The binder covers a helical surface of an HPt domain-containing protein from Rhodobacterales. That surface has a hydrophobic patch of leucine, isoleucine and phenylalanine side chains, bordered by a long run of glutamates and aspartates. The starting design, a 66-residue minibinder, lays its second and third helices across both regions.

Target sequence: MINWDRVAELREEVGVDDFAEIIELFLEEVDAIIELLRDGQGLSDLEAHLHFLKGSALNLGFAQFADLCQAGETAAAQGRSDSVDLGAIITVYDSARAVFLEQSPKRFAA

Starting binder: SEELRRLFTQEELREIKQRILDGISEAVSMYRRAKAGGGKFAELEQEARRRIIPLAMAHQAVVDAL

This is the structural model for those sequences.
């Protein structure tokens, strides 16, 4: 579910303290967009939102979420925004976020 | 990442990565200091946020190319 090798690589390269700040920022930015989509908003900018969500997902190691965001971005770029499964995107994000927050302290406790 | 390997040597990619990491460190330092100001530096805090996220994405792309 989470690509922990990618997450660990980021942590190693930027350092423990900076890693914590970066993760917090990505989660805050992604949460804001997910809440817009959950409220039925942001649909006029959907391609741009999905592009950002995909990039954020890759840094967070949210592999399934990244795949859904990529598929949605592609559909939106082709003028098929109405075919994007926002419910699946939101559900997969919520699940990945919960797993990440539960497991991250266990993986990086030292 | 395949495109980056086409445009840059491995040594150039390592140099780009180090410059990106330096940029991340500076932006996070700025972010942390702006936050410590208790909201007085909200615009500087937001500028730091706008720098950190693209730099972290760029870092991942360069790592993938190496």
């Amino acid at each position: 579910m989470i690509n922990w090798d990618r997450v660990a690589e980021l942590r190693e390269e930027v350092g423990v303290d900076d890693f914590a700040e970066i993760i917090e920022l990505f989660l805050e930015e992604v949460d804001a967009i997910i809440e817009l989509l959950r409220d039925g908003q942001g649909l006029s900018d959907l391609e741009a939102h999905l592009h950002f969500l995909k990039g954020s997902a890759l840094n967070l190691g949210f592999a399934q979420f990244a795949d859904l965001c990529q598929a949605g971005e592609t559909a939106a770029a082709q003028g098929r925004s109405d075919s994007v499964d926002l419910g699946a995107i939101i559900t997969v994000y919520d699940s990945a976020r919960a797993v990440f927050l539960e497991q991250s302290p266990k993986r990086f406790a030292a | 990442s395949e495109e980056l390997r086409r445009l840059f040597t491995q040594e150039e990619l390592r140099e780009i990565k180090q410059r990106i990491l330096d940029g991340i460190s500076e932006a996070v330092s700025m972010y942390r200091r702006a936050k410590a100001g208790g909201g007085k530096f909200a615009e500087l805090e937001q500028e730091a946020r706008r720098r950190i996220i693209p730099l972290a994405m760029a870092h991942q792309a360069v790592v993938d190319a190496l």

Nothing here is measured in a lab: the structures and the effect of every mutation are computed predictions. Each step mutates the best design so far, the incumbent, and is judged against it.

## Step 1: Y31N

Binder Y31, on helix 2, rests against target E21 and L25. With asparagine in its place, the design ranks lower, and Y31 stays. N31 only grazes E21 and no longer reaches L25, although binder I53 picks up a contact there. A short polar amide is probably a poor substitute for a ring that covers the edge of the hydrophobic patch.

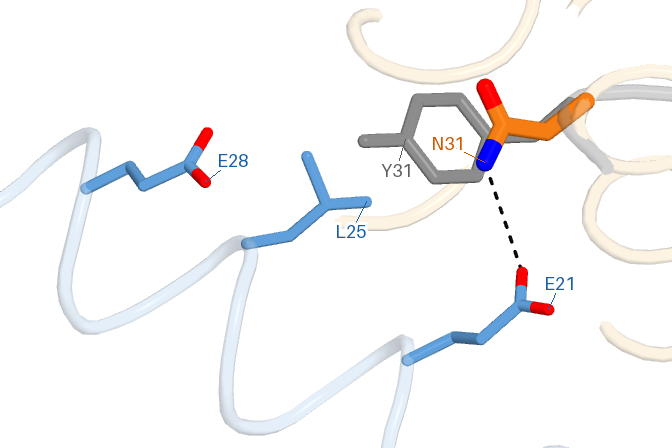
Y31N beside target E21, L25 and E28, with the old side chain in gray, the new one in orange and target residues in blue. The close-ups each come from a single predicted structure, whose polar contacts are dashed; the description keeps to bonds found in a majority of the models.

## Step 2: I53V

On helix 3, binder I53 sits against target F26, E29 and F52. Predicted affinity falls when it is trimmed to valine, so the mutation is dropped. V53 still meets both phenylalanines but loses E29, which suggests that isoleucine's extra carbon helps fill this site.

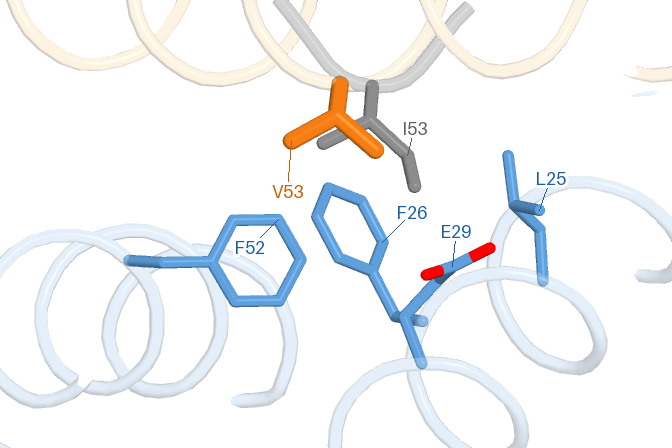
I53V with target L25, F26, E29 and F52.

## Step 3: I53E

The same isoleucine, in contact with target F26, E29 and F52, now becomes glutamate. This is computed to be unfavorable, and I53 remains. E53 touches F26 and F52 but not E29. Elsewhere on the binder, R49 gains packing against target E29 and I52 against F26, while M57 loses F52. The likely cost is a carboxylate placed against aromatic rings and near the like charge of E29.

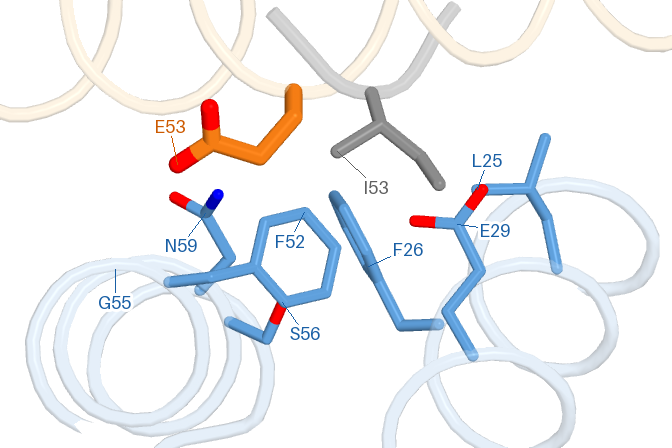
I53E among target L25, F26, E29, F52 and nearby residues.

## Step 4: L21A

Binder L21, on helix 2, leans on target E13. Cutting it back to alanine is expected to hurt, so the leucine is kept. A21 still touches E13, but binder H59 loses its packing there, and binder I24 and I52 both meet target I22. Leucine may act as a spacer whose removal lets the helices settle differently.

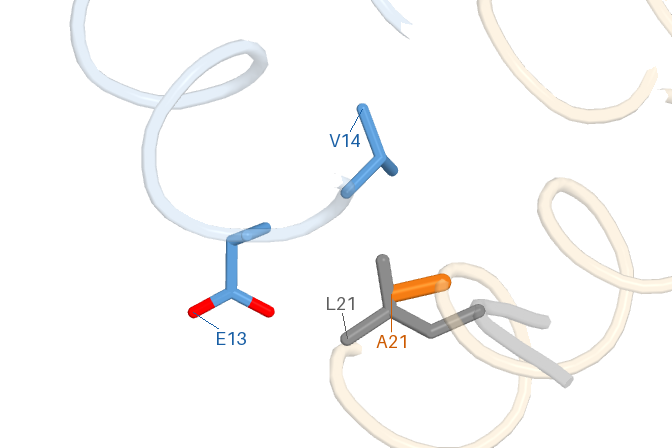
L21A next to target E13 and V14.

## Step 5: R32K

Binder R32, on helix 2, forms a salt bridge with target D18. Lysine ranks about the same, leaving the incumbent in place. K32 keeps the bridge and lies against target E21, while binder Y31 loses its contact with E21. Either positive side chain appears to serve this acidic edge.

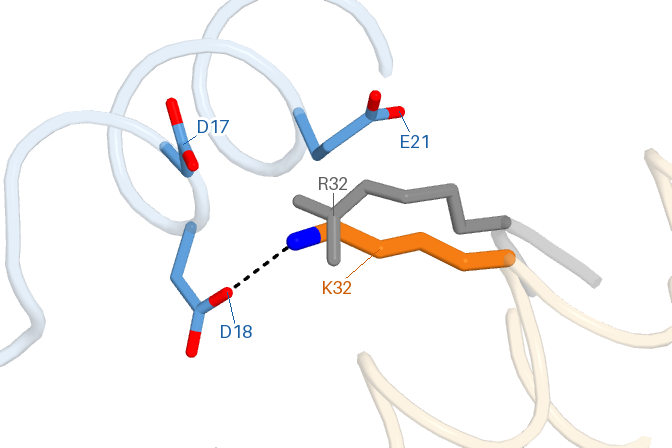
R32K with target D17, D18 and E21.

## Step 6: M57Y

Binder M57, on helix 3, lies across target F26, F52 and G55. The tyrosine variant ranks lower and is set aside. Y57 keeps only G55, losing both phenylalanines. One plausible reading is that its hydroxyl is hard to accommodate and draws the ring away from the hydrophobic patch.

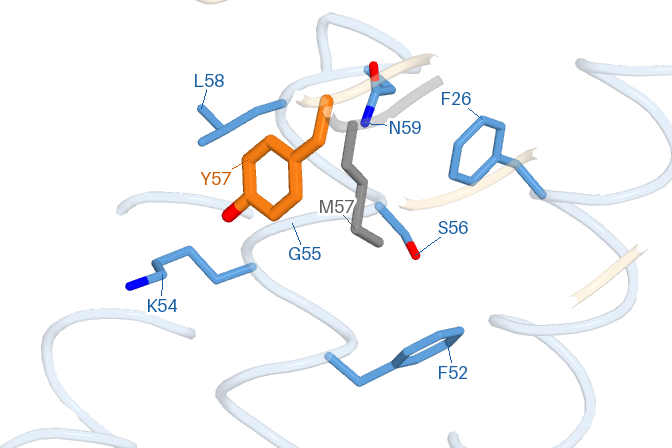
M57Y with target F26, F52, G55 and their neighbors.

## Step 7: I52Q

Binder I52, on helix 3, contacts target L25. With glutamine here, predicted affinity falls sharply, and I52 is retained. The prediction cannot place this variant reliably on the target, so there are no new contacts to interpret. A polar amide may disrupt the hydrophobic contact with L25, the binder's own helix packing, or both.

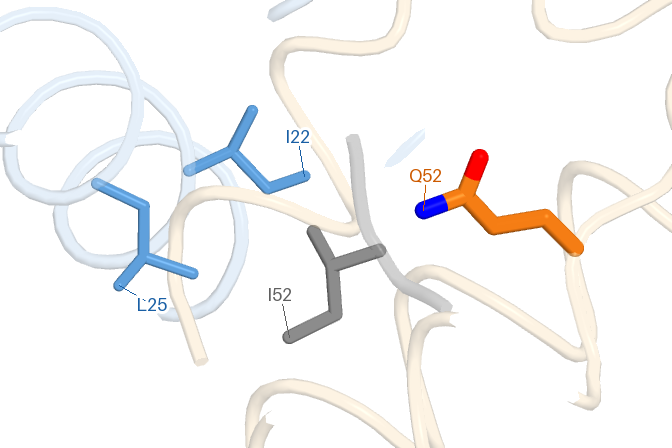
I52Q superimposed on the incumbent's pose, near target I22 and L25.

## Step 8: M57I

Isoleucine now replaces binder M57, the methionine against target F26, F52 and G55. The ranking hardly moves, and the mutation is not carried forward. I57 holds F26 and G55 but gives up F52. That loss seems tolerable as long as a nonpolar side chain still covers F26.

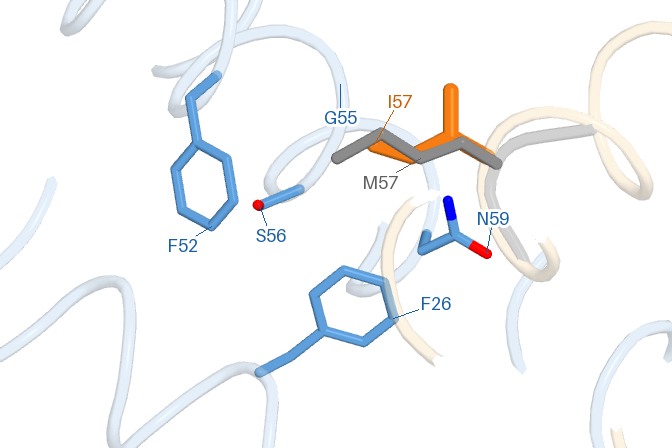
I57 replacing M57 near target F26, F52, G55, S56 and N59.

## Step 9: M57F

Binder M57, still touching target F26, F52 and G55, is changed to phenylalanine. This design ranks higher and becomes the incumbent. F57 keeps all of methionine's partners and adds target S56. Binder I53 also gains target L25, while binder I24 loses V14.

The ring probably fits well against the target's phenylalanines and over the flat spot left by glycine. Tyrosine differs only by its hydroxyl, so the comparison with step 6 points to that group as the liability.

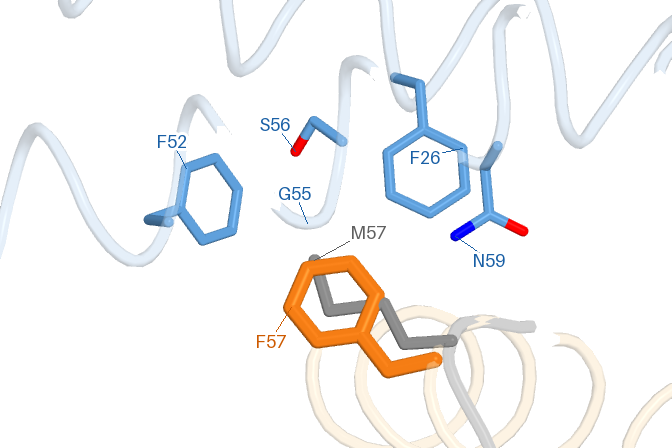
M57F with target F26, F52, G55, S56 and N59.

## Step 10: H59R

Binder H59, on helix 3, rests against target E13 and hydrogen-bonds to it. Predicted affinity rises with arginine, making M57F+H59R the incumbent. R59 forms a salt bridge with E13 and reaches target L10. Arginine likely suits this spot because its charged tip pairs with the acid while its long stem covers nonpolar surface.

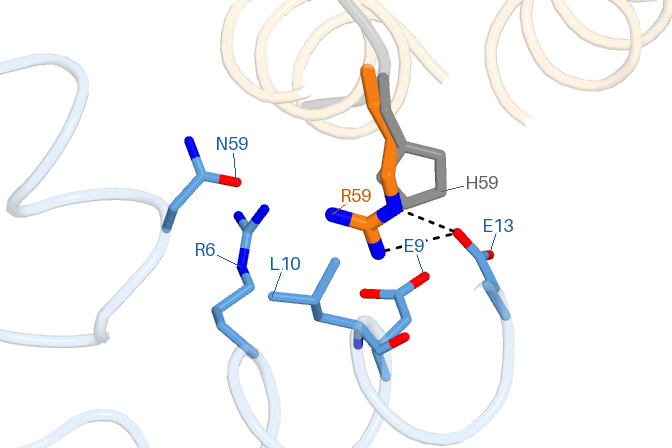
H59R with target R6, E9, L10, E13 and N59.

## Step 11: P54S

Binder P54 sits within helix 3 and has no persistent contact with the target. Serine is computed to be favorable, and the incumbent becomes P54S+M57F+H59R. S54 makes no lasting contact either, but binder R32, over on helix 2, gains a hydrogen bond to the backbone of target D17 and packing against E21.

The benefit is presumably indirect. Proline lacks the backbone NH needed for regular helical hydrogen bonding, so replacing it may relax helix 3 and change how the whole binder sits.

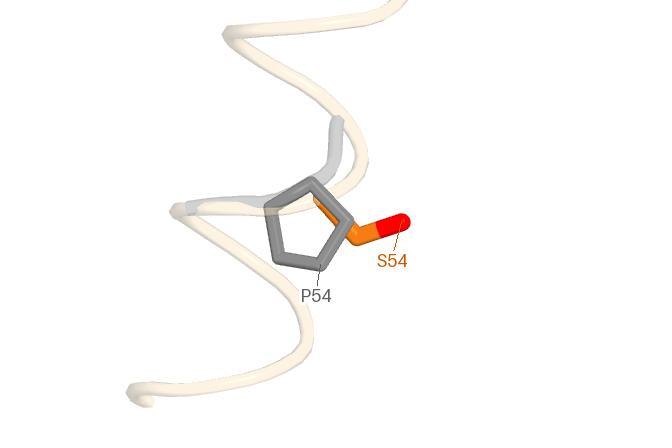
P54S, with no target residue near enough to be drawn.

## Step 12: R59M

Binder R59 touches target L10 and pairs with E13. A switch to methionine is expected to hurt, so arginine stays. M59 only brushes L10, E13 and V14, and the salt bridge is gone. Since methionine is also long and flexible, the result suggests that reach is not enough without a polar partner for E13.

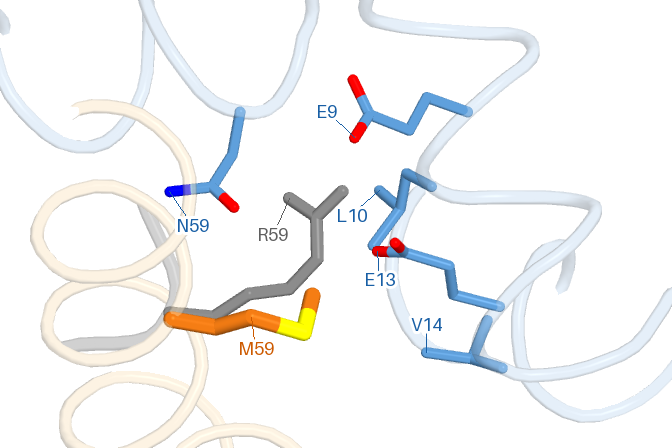
R59M near target E9, L10, E13, V14 and N59.

## Step 13: D64E

Near the end of helix 3, binder D64 makes a salt bridge with target R6. Lengthening it to glutamate leaves predicted affinity essentially unchanged, and D64 is kept. E64 loses the bridge and makes only glancing contact with target L58. The pairing with R6 may be worth little, as is common for salt bridges at an interface's rim.

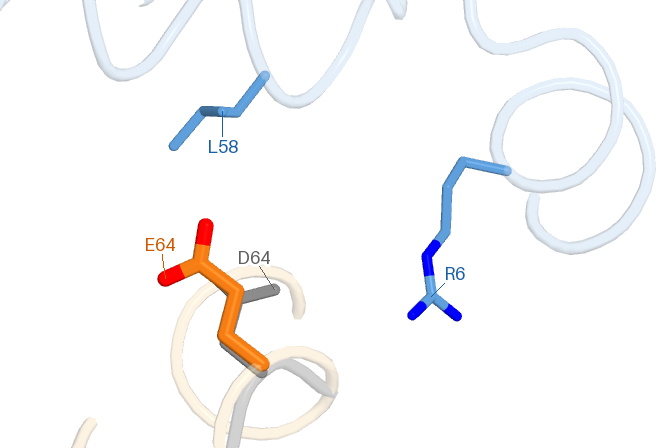
D64E with target R6 and L58.

## Step 14: V63A

In the incumbent, binder V63 on helix 3 just skims target R6 and E9. The alanine variant ranks about level and is not adopted. A63 retains only a faint contact with R6. Valine apparently buries too little surface here for its methyl groups to be missed.

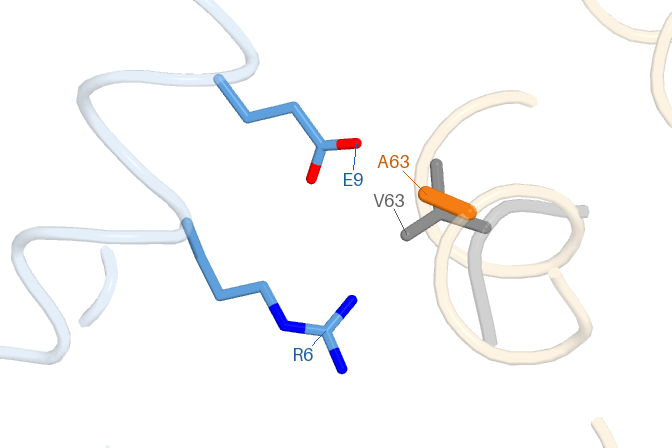
V63A beside target R6 and E9.

## Step 15: I52M

Binder I52, which lies against target L25, is changed to methionine. The computed effect is neutral, so the incumbent stands. M52 spreads over target E21, I22 and L25, but binder V28 loses I22 and binder Y31 loses L25. Methionine seems to take over surface that its neighbors already cover, for no net gain. Taken with I52Q, this suggests that hydrophobic character matters more here than exact shape.

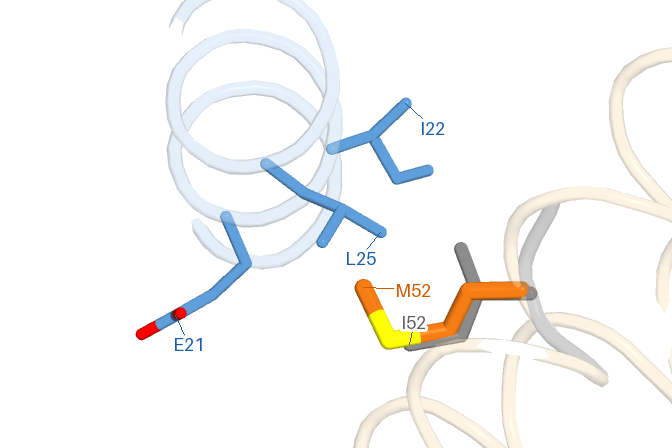
I52M with target E21, I22 and L25.

## Step 16: D64S

Binder D64, the salt-bridge partner of target R6, now becomes serine. No real change in ranking follows, and aspartate remains. S64 has no consistent contact with the target. Both replacements at this position give up the bridge without a clear penalty, which supports the idea that it is dispensable.

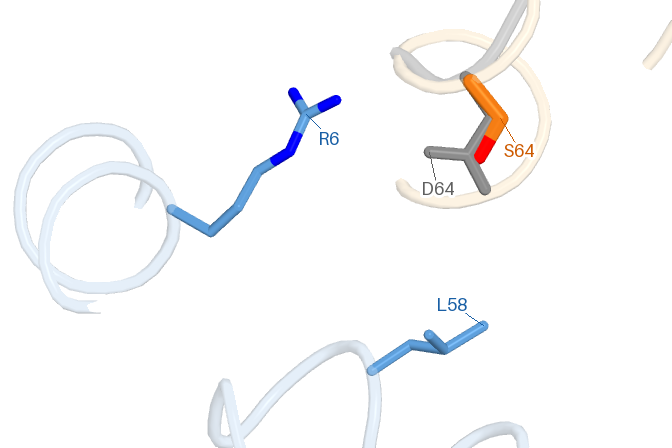
D64S near target R6 and L58.

## Step 17: V28H

Binder V28, on helix 2, nestles among target D18, E21 and I22. Histidine lowers the predicted affinity, so valine is retained. H28 touches and hydrogen-bonds to both D18 and E21 but loses I22, which binder I52 picks up. Binder R32 also loses its hydrogen bond to the target D17 backbone, and binder I53 loses L25. The new hydrogen bonds probably cannot repay the disturbance of fitting a larger, polar ring into a valine-sized space.

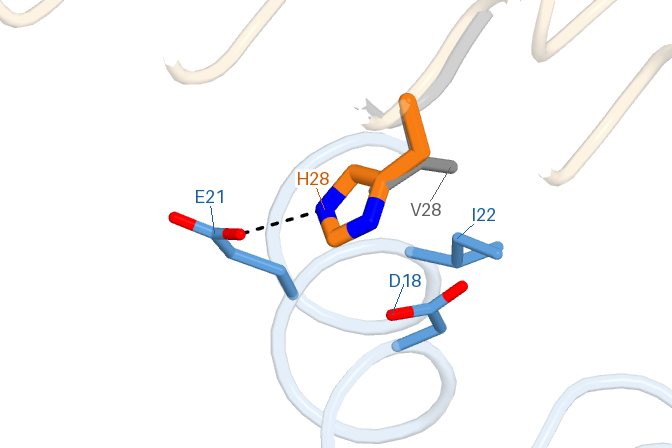
V28H among target D18, E21 and I22.

## Step 18: L21Y

Tyrosine replaces binder L21, the leucine resting on target E13. The design ranks far lower and is discarded. Y21 contacts both E13 and V14, but binder K17 and R59 each lose their salt bridge to E13. The bulky ring likely crowds those charged partners away. With alanine also unfavorable, this position appears to need a medium-sized side chain.

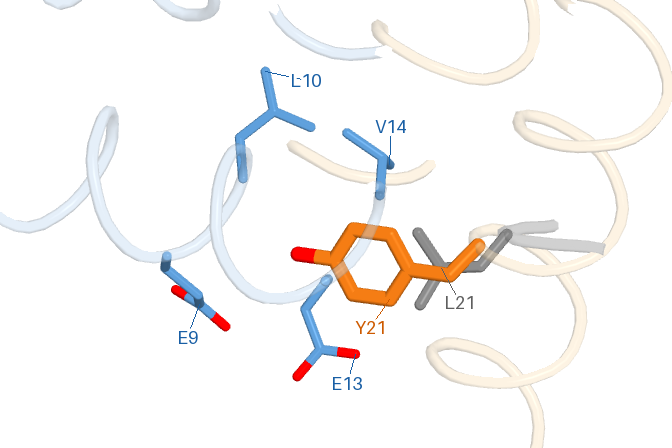
L21Y with target E9, L10, E13 and V14.

## Step 19: R32K

The mutation from step 5 returns in a different setting: binder R32 now bridges to target D18 and E21, lies against E21 and hydrogen-bonds to the D17 backbone. Lysine is predicted to make little difference, and R32 stays. K32 keeps the D18 bridge and the packing against E21, but loses the E21 bridge and the backbone hydrogen bond. Those extras seem to matter little while a positive charge still faces D18.

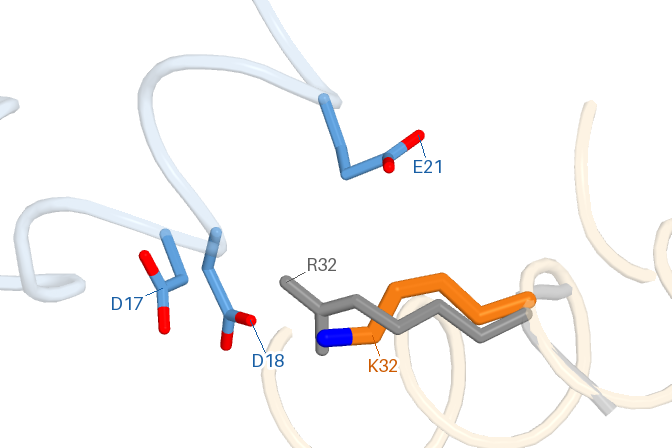
R32K beside target D17, D18 and E21.

## The resulting design and what this target wants

The best design overall is P54S+M57F+H59R, which ranks far higher than the starting binder and has a confidently predicted interface.

Final binder: SEELRRLFTQEELREIKQRILDGISEAVSMYRRAKAGGGKFAELEQEARRRIISLAFARQAVVDAL

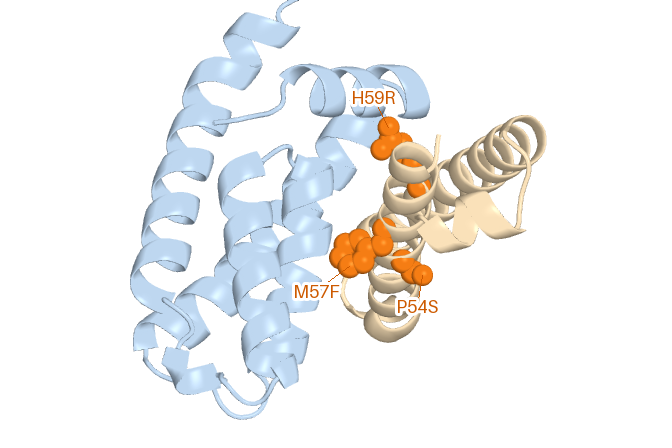
The whole final complex, with the target in pale blue, the binder in pale orange and the side chains of P54S+M57F+H59R as orange spheres.

The predictions favor a nonpolar face on binder helix 3 over target L25, F26, F52 and G55. Phenylalanine is the best of the residues tried at binder position 57, with methionine and isoleucine behind it and tyrosine lower still. Position 53 prefers isoleucine to either valine or glutamate. Position 52 accepts isoleucine or methionine, whereas glutamine carries a large predicted penalty. Within the same helix, serine is favored over proline at 54, even without a lasting target contact of its own.

Along the acidic border, the predictions favor positive side chains with room to reach their partners. Target E13 pairs with binder K17 and R59, and arginine outranks both histidine and methionine at 59. Nearby, leucine at binder 21 is preferred to a much smaller or bulkier residue. Further along helix 2, the favored choices are a compact valine at 28, tyrosine over asparagine at 31, and either arginine or lysine at 32, facing target D18. Binder positions 63 and 64 are indifferent to the mutations tried.

The changes expected to hurt are polar groups on the hydrophobic patch, shortened side chains at binder 21, 31 or 53, and added bulk at 21 or 28. A mutated residue can gain contacts while the design ranks no higher, or much lower, so check what its neighbors lose as well.